Sequence changes in a minibinder against lumazine synthase

The target is 6,7-dimethyl-8-ribityllumazine synthase from Pseudomonas.

Target sequence: MKTAKYAFIKVGEQDECVERTFRGFCEVIPHSQVDTFLIADPFSVPILAMDLAKTGYYSAIVVSAMILEDMNFRQDHIAHALASGLMSVSLKADALVLPIVLSPRQGQEAVWQHDDFFDYFLSKGRITANAALNDSKLKFSLPFPKNVVAWLWPVF

Starting minibinder sequence: SKIFEKIIEIIEEFLTTGNLEEFLKELKKLKKKNKKEFNKVPKKFQTSLSVIGGVDYPDFIKKIN

This is the structural model for those sequences.
Amino acid sequence: MKTAKYAFIKVGEQDECVERTFRGFCEVIPHSQVDTFLIADPFSVPILAMDLAKTGYYSAIVVSAMILEDMNFRQDHIAHALASGLMSVSLKADALVLPIVLSPRQGQEAVWQHDDFFDYFLSKGRITANAALNDSKLKFSLPFPKNVVAWLWPVF
Amino acid sequence: SKIFEKIIEIIEEFLTTGNLEEFLKELKKLKKKNKKEFNKVPKKFQTSLSVIGGVDYPDFIKKIN
């Protein structure tokens, strides 16, 4: 019997918001089914995702990235390049690539440390795991509370 | 096909503004105007769009229909 495996690419070093998305993902899909990959350079992520997709080993390839402005590149340029690159991987490799791109607006970085945002990142992880499962089945029992909208906070 | 280029533009605008309502509205409008071409977009790609928007896939599909 073959157990499904998932790749989870964490972009950046030990970002707490990225870790919260990983925790949320693992609340739905057991950690034992998840291979984690750490990569510091967001521009290298599409290459890794393509290599992982071409193995055929993974049912989904998740990328979670906190994108902040750096000295050489604007935040929005980095986020756009990453998202576009990952969507291109999905099309070219016919693979389920699930990008969690965390790109706070300028001046809102501290707001993301608020407790309400802690649950928001967990929820993004859970939504992503449900998406990874749904591509294989399309069947939903609701693993969420009745008011799924109430705990899946909208993006500010 | 041009449908993917338009979808990428909608993604880029969303990543710039953070406006989920506008993201969903523009996808719905694109689908309505280009139903045949949009229906050829792989389900895996559409699933990725729901994750980008942070919306559960069934709710995402309802909102863009």

All structures and mutation effects described here come from computational prediction, and none has been measured.

The first step, with the starting binder as the reference, is Thr47→His in helix 4, where the threonine rests against the target's Leu96 and Ala131. Predicted affinity is lower. The variant cannot be placed on the target with confidence, but a bulky, polar ring is plausibly a poor match for this small nonpolar patch.

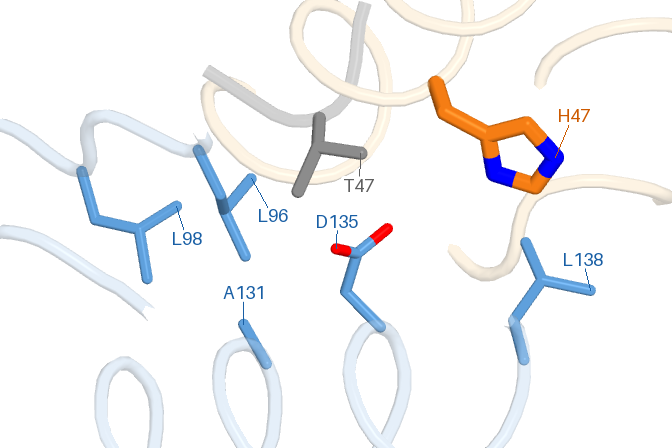
Thr47→His is shown with the old side chain in gray, the new one in orange, and target residues including Leu96 and Ala131 in blue. Here and below, any dashes link polar atoms that lie close in one sampled model; the text counts only contacts that most of the models share.

One turn along the same helix, Val51→Arg replaces a valine that lies against the target's Leu98 and Thr128. Predicted binding is far weaker. No reliable bound arrangement emerges. The likely difficulty is that a long, charged side chain needs both room and water, and a site that suits valine offers little of either.

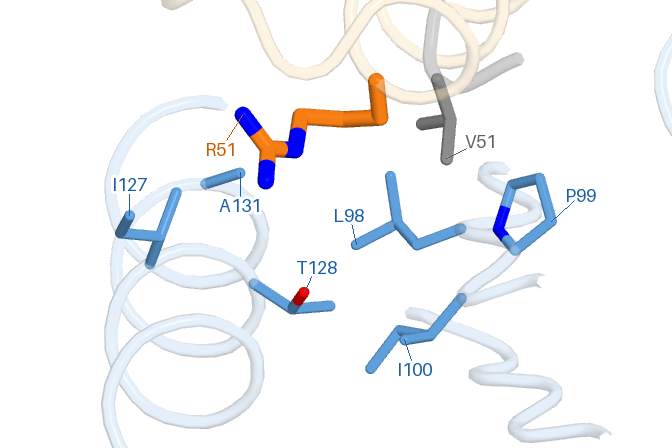
Val51→Arg is shown with target residues including Leu98, Pro99 and Thr128.

Thr16→Tyr, in helix 1, changes a residue that hydrogen-bonds to the target's His80. The mutation is computed to be unfavorable. Where the tyrosine would sit is uncertain; its rigid ring may give up the threonine's bond while offering nothing useful in exchange.

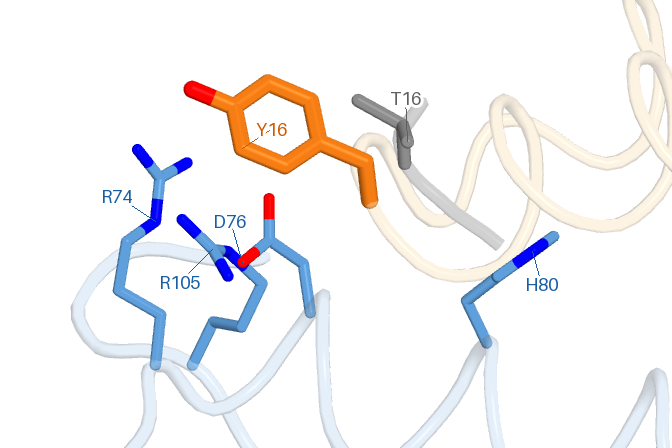
Thr16→Tyr appears with the target's Arg74, Asp76, His80 and Arg105.

Asp56→Ile alters a binder loop residue that only grazes the target's Ile127 and Asn130. Predicted affinity falls below that of the reference. The complex is too uncertain for new contacts to be read, though a largely exposed loop position may be better served by a polar side chain.

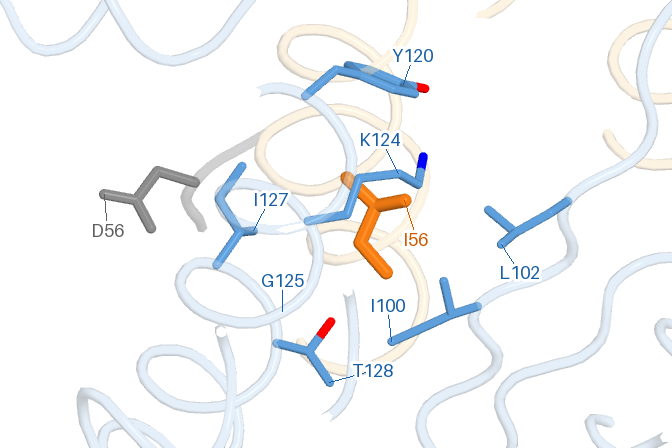
Asp56→Ile, laid onto the reference's pose, is shown with target residues including Lys124, Ile127 and Thr128.

In helix 4, Lys44→Leu replaces a lysine that hydrogen-bonds to the backbone of the target's Asp94 and lies along its Ala95 and Leu96. The result is weaker predicted binding, with no dependable placement of the binder. Leucine can mimic the greasy stem of lysine but not its polar tip, which may be what this target loop needs.

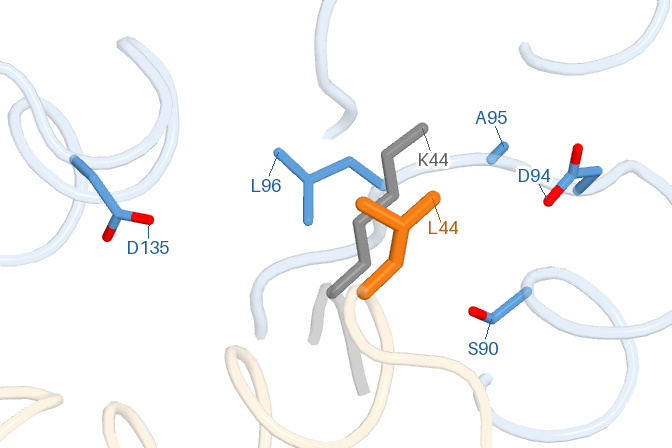
Lys44→Leu is shown with target residues including Asp94, Ala95 and Leu96.

Asp59→Met falls in helix 5, where the aspartate has no consistent partner on the target. Predicted affinity is essentially unchanged, and the reference stays as it is. The methionine finds no lasting partner either. Elsewhere, the binder's Phe14 comes to rest against the target's Gln106, with no evident benefit.

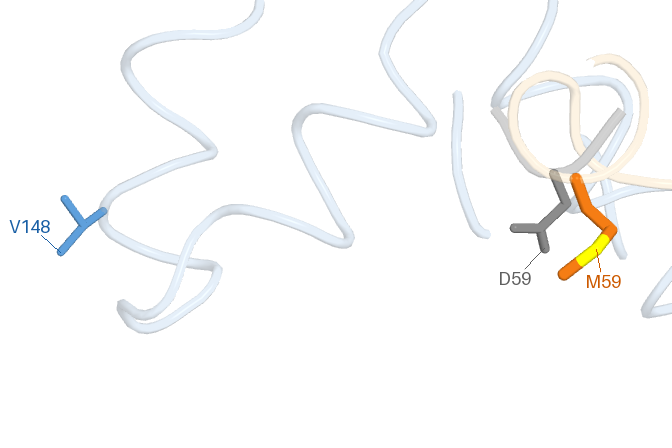
Asp59→Met appears with the target's Val148.

Ile52→Phe enlarges a helix 4 side chain that sits against the target's Pro99. This step is computed to be unfavorable, and it leaves the binding geometry unresolved. Since both residues are hydrophobic, size or shape is the probable cause: a broad, flat ring may not fit where a branched chain does.

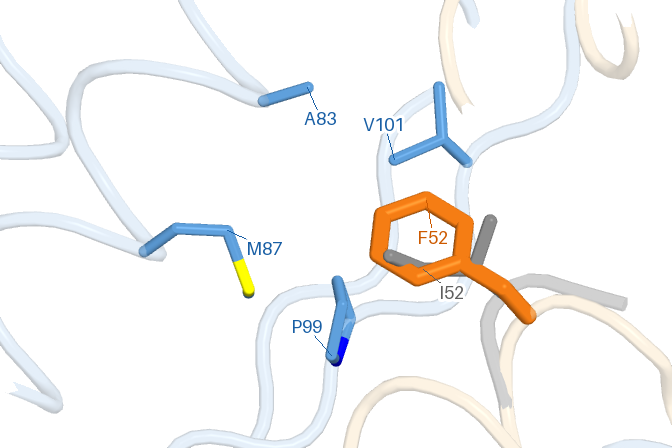
Ile52→Phe is shown with the target's Ala83, Met87, Pro99 and Val101.

Leu15→Val shortens a helix 1 residue that leans on the target's His80. Predicted binding is weaker. The valine's contacts cannot be assigned reliably, but it may fall short of the target surface, and its branching next to the backbone generally suits a helix less well.

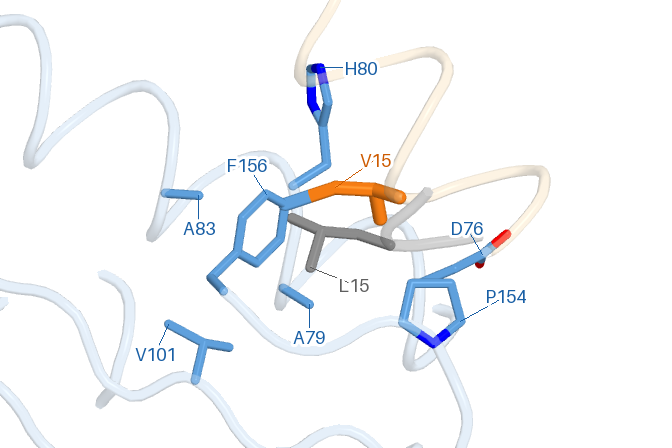
Leu15→Val appears with target residues including Ala79, His80 and Val101.

Gly53→Tyr adds a side chain at a helix 4 position with no persistent target contact. Predicted affinity is lower, and the binder has no well-defined placement. The contacts do not explain this, although the glycine may occupy a spot with no room for a ring.

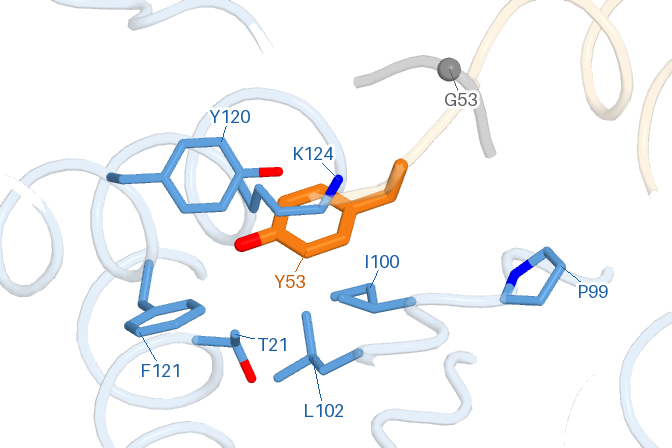
Gly53→Tyr, laid onto the reference's pose, is shown with target residues including Ile100, Tyr120 and Lys124.

In the loop after helix 4, Val55→Glu replaces a valine that brushes the target's Ile127. The change is computed to be unfavorable. With no trustworthy structure for the variant, one can only suggest that a charge is unwelcome beside this nonpolar target residue.

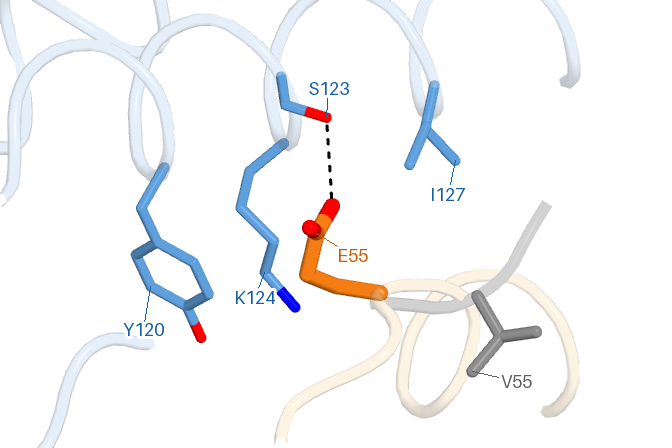
Val55→Glu is shown with the target's Tyr120, Ser123, Lys124 and Ile127.

Thr16→Lys returns to the helix 1 threonine and its hydrogen bond to the target's His80. Predicted affinity is higher, and this variant becomes the reference. The binder shifts on the target, and the lysine lightly touches the target's Asp76 and Arg105 in place of the old bond. A flexible, charged chain may suit this polar edge better than threonine or tyrosine, but such slight contacts explain little, and the shift itself may matter more.

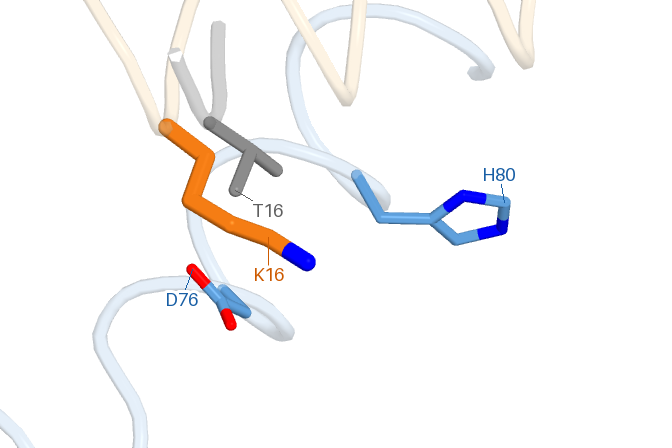
Thr16→Lys appears with the target's Asp76 and His80.

With Lys16 carried forward, Thr47→Ile changes the helix 4 threonine that meets the target's Leu96 and Ala131. Predicted binding is stronger, so the mutation joins the reference. Isoleucine has the same partners. It keeps threonine's branched shape while trading the hydroxyl for hydrocarbon, which probably matches this nonpolar patch better than either threonine or histidine.

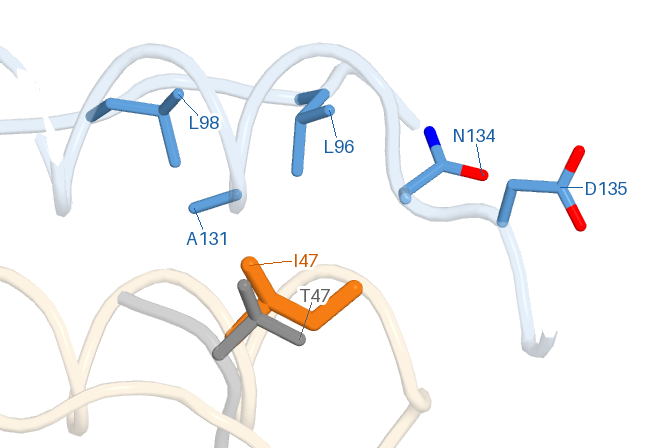
Thr47→Ile is shown with target residues including Leu96, Leu98 and Ala131.

Next door in helix 4, Gln46→Phe replaces a glutamine that makes no regular contact with the target. Predicted affinity is lower, and the glutamine stays. The phenylalanine does not engage the target either. Elsewhere, the binder's Asp56 gains a hydrogen bond to the backbone of the target's Phe140, and the binder's Pro58 meets the target's Ser136. These additions leave the loss unexplained and show that extra contacts need not mean a better design.

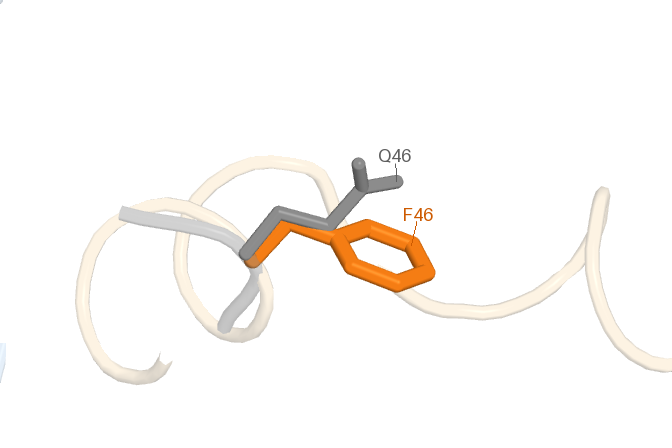
Gln46→Phe is shown with no target residue near enough to be drawn.

Lys43→Gly removes a side chain near the start of helix 4 that just reaches the target's Asn134. The step is computed to be unfavorable and is not kept. Glycine holds no stable contact with the target. Because the lost contact is so light, the cost may instead come from loosening a helix that carries much of the interface.

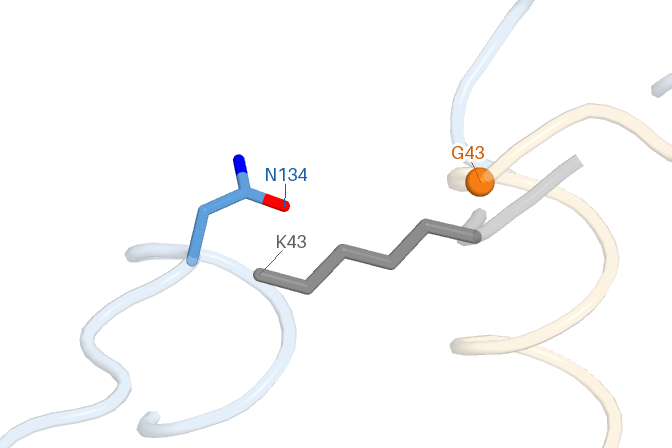
Lys43→Gly appears with the target's Asn134.

Val41→Phe lies in the loop before helix 4, where the valine has no steady partner on the target. Predicted binding is far stronger, and the variant becomes the reference. The new ring packs against the target's Leu91, while the binder's Phe4 gains contacts with the target's Met87 and Ser88. A salt bridge between the binder's Lys44 and the target's Asp94 is lost. The larger side chain probably reaches a nonpolar surface that valine cannot, and the extended packing appears to outweigh the missing charge pair.

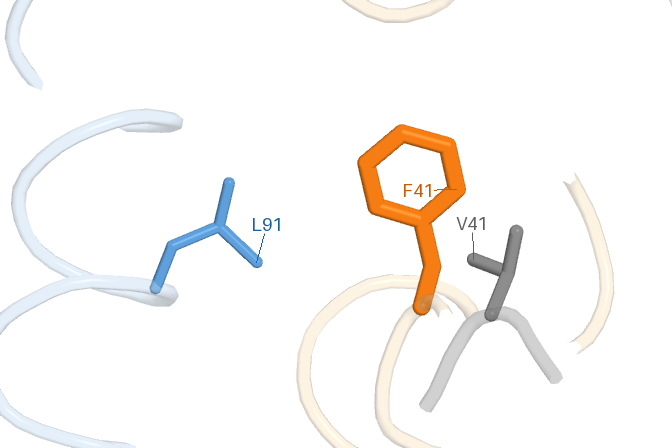
Val41→Phe is shown with the target's Leu91.

On a reference that now holds Lys16, Phe41 and Ile47, Ile47→Asn replaces the helix 4 isoleucine lying against the target's Leu96 and Ala131. Predicted affinity is much lower, so the isoleucine remains. Asparagine keeps the contact with Leu96 but not with Ala131. The binder's Lys44 also loses its hydrogen bond to the backbone of the target's Asp94, and the binder's Val51 parts from the target's Pro99. A polar amide on this patch seems to unsettle the helix on both sides, in line with the preference for hydrocarbon suggested by the other residues tried here.

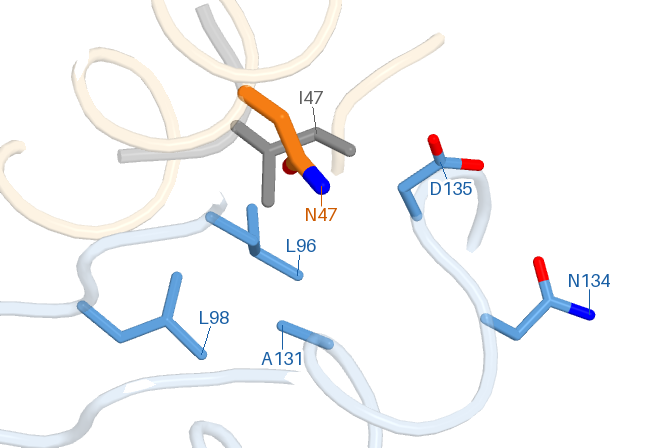
Ile47→Asn is shown with target residues including Leu96, Leu98 and Ala131.

The best design overall is Thr16→Lys/Val41→Phe/Thr47→Ile, with a confidently modelled interface and far stronger predicted binding than the starting binder.

Its sequence is: SKIFEKIIEIIEEFLKTGNLEEFLKELKKLKKKNKKEFNKFPKKFQISLSVIGGVDYPDFIKKIN

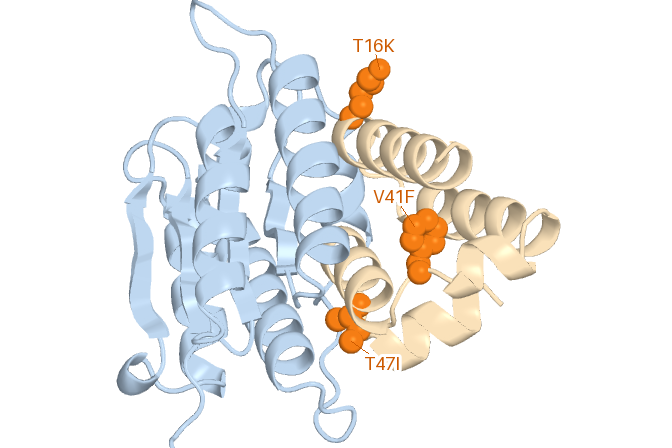
The whole final complex is shown with the target in pale blue, the binder in pale orange, and the side chains that differ from the start as orange spheres.

The predictions favor a binder that covers the nonpolar surface formed by the target's helical Met87 and Leu91 and its strand residues from Val97 to Val101. The binder's Phe4, Phe41, Pro42 and Phe45 gather around the target's Leu91, while its Phe4, Ile8, Phe45, Ser48 and Leu49 cover the target's Met87. An aromatic ring at binder position 41 brings the largest predicted gain; the rest of this group is not varied, so its role rests on modelled contacts alone. Along helix 4, branched aliphatic side chains are favored: Ile47 against the target's Leu96 and Ala131, Val51 against its Leu98, Pro99 and Thr128, and Ile52 against its Pro99. In helix 1, leucine is preferred to valine at position 15, which meets the target's Val101 in the final complex.

Polar contacts accompany this packing. The binder's Lys44, Ser48 and Asp56 hydrogen-bond to the target backbone at Asp94, Val97 and Phe140, respectively, and its Glu12 bonds to the target's His80. Lysine is the best residue tried at binder position 16. The binder's Asp59 pairs with the target's Lys139 in the final complex, though replacing it in the starting design makes little difference.

The predictions argue against polar or charged side chains at binder positions 47, 51 and 55, against the aromatic rings tried at 16, 46, 52 and 53, against aliphatic replacements for Lys44 and Asp56, and against glycine at 43. They favor added hydrophobic character where it fits against a nonpolar part of the target, with the surrounding polar positions kept polar.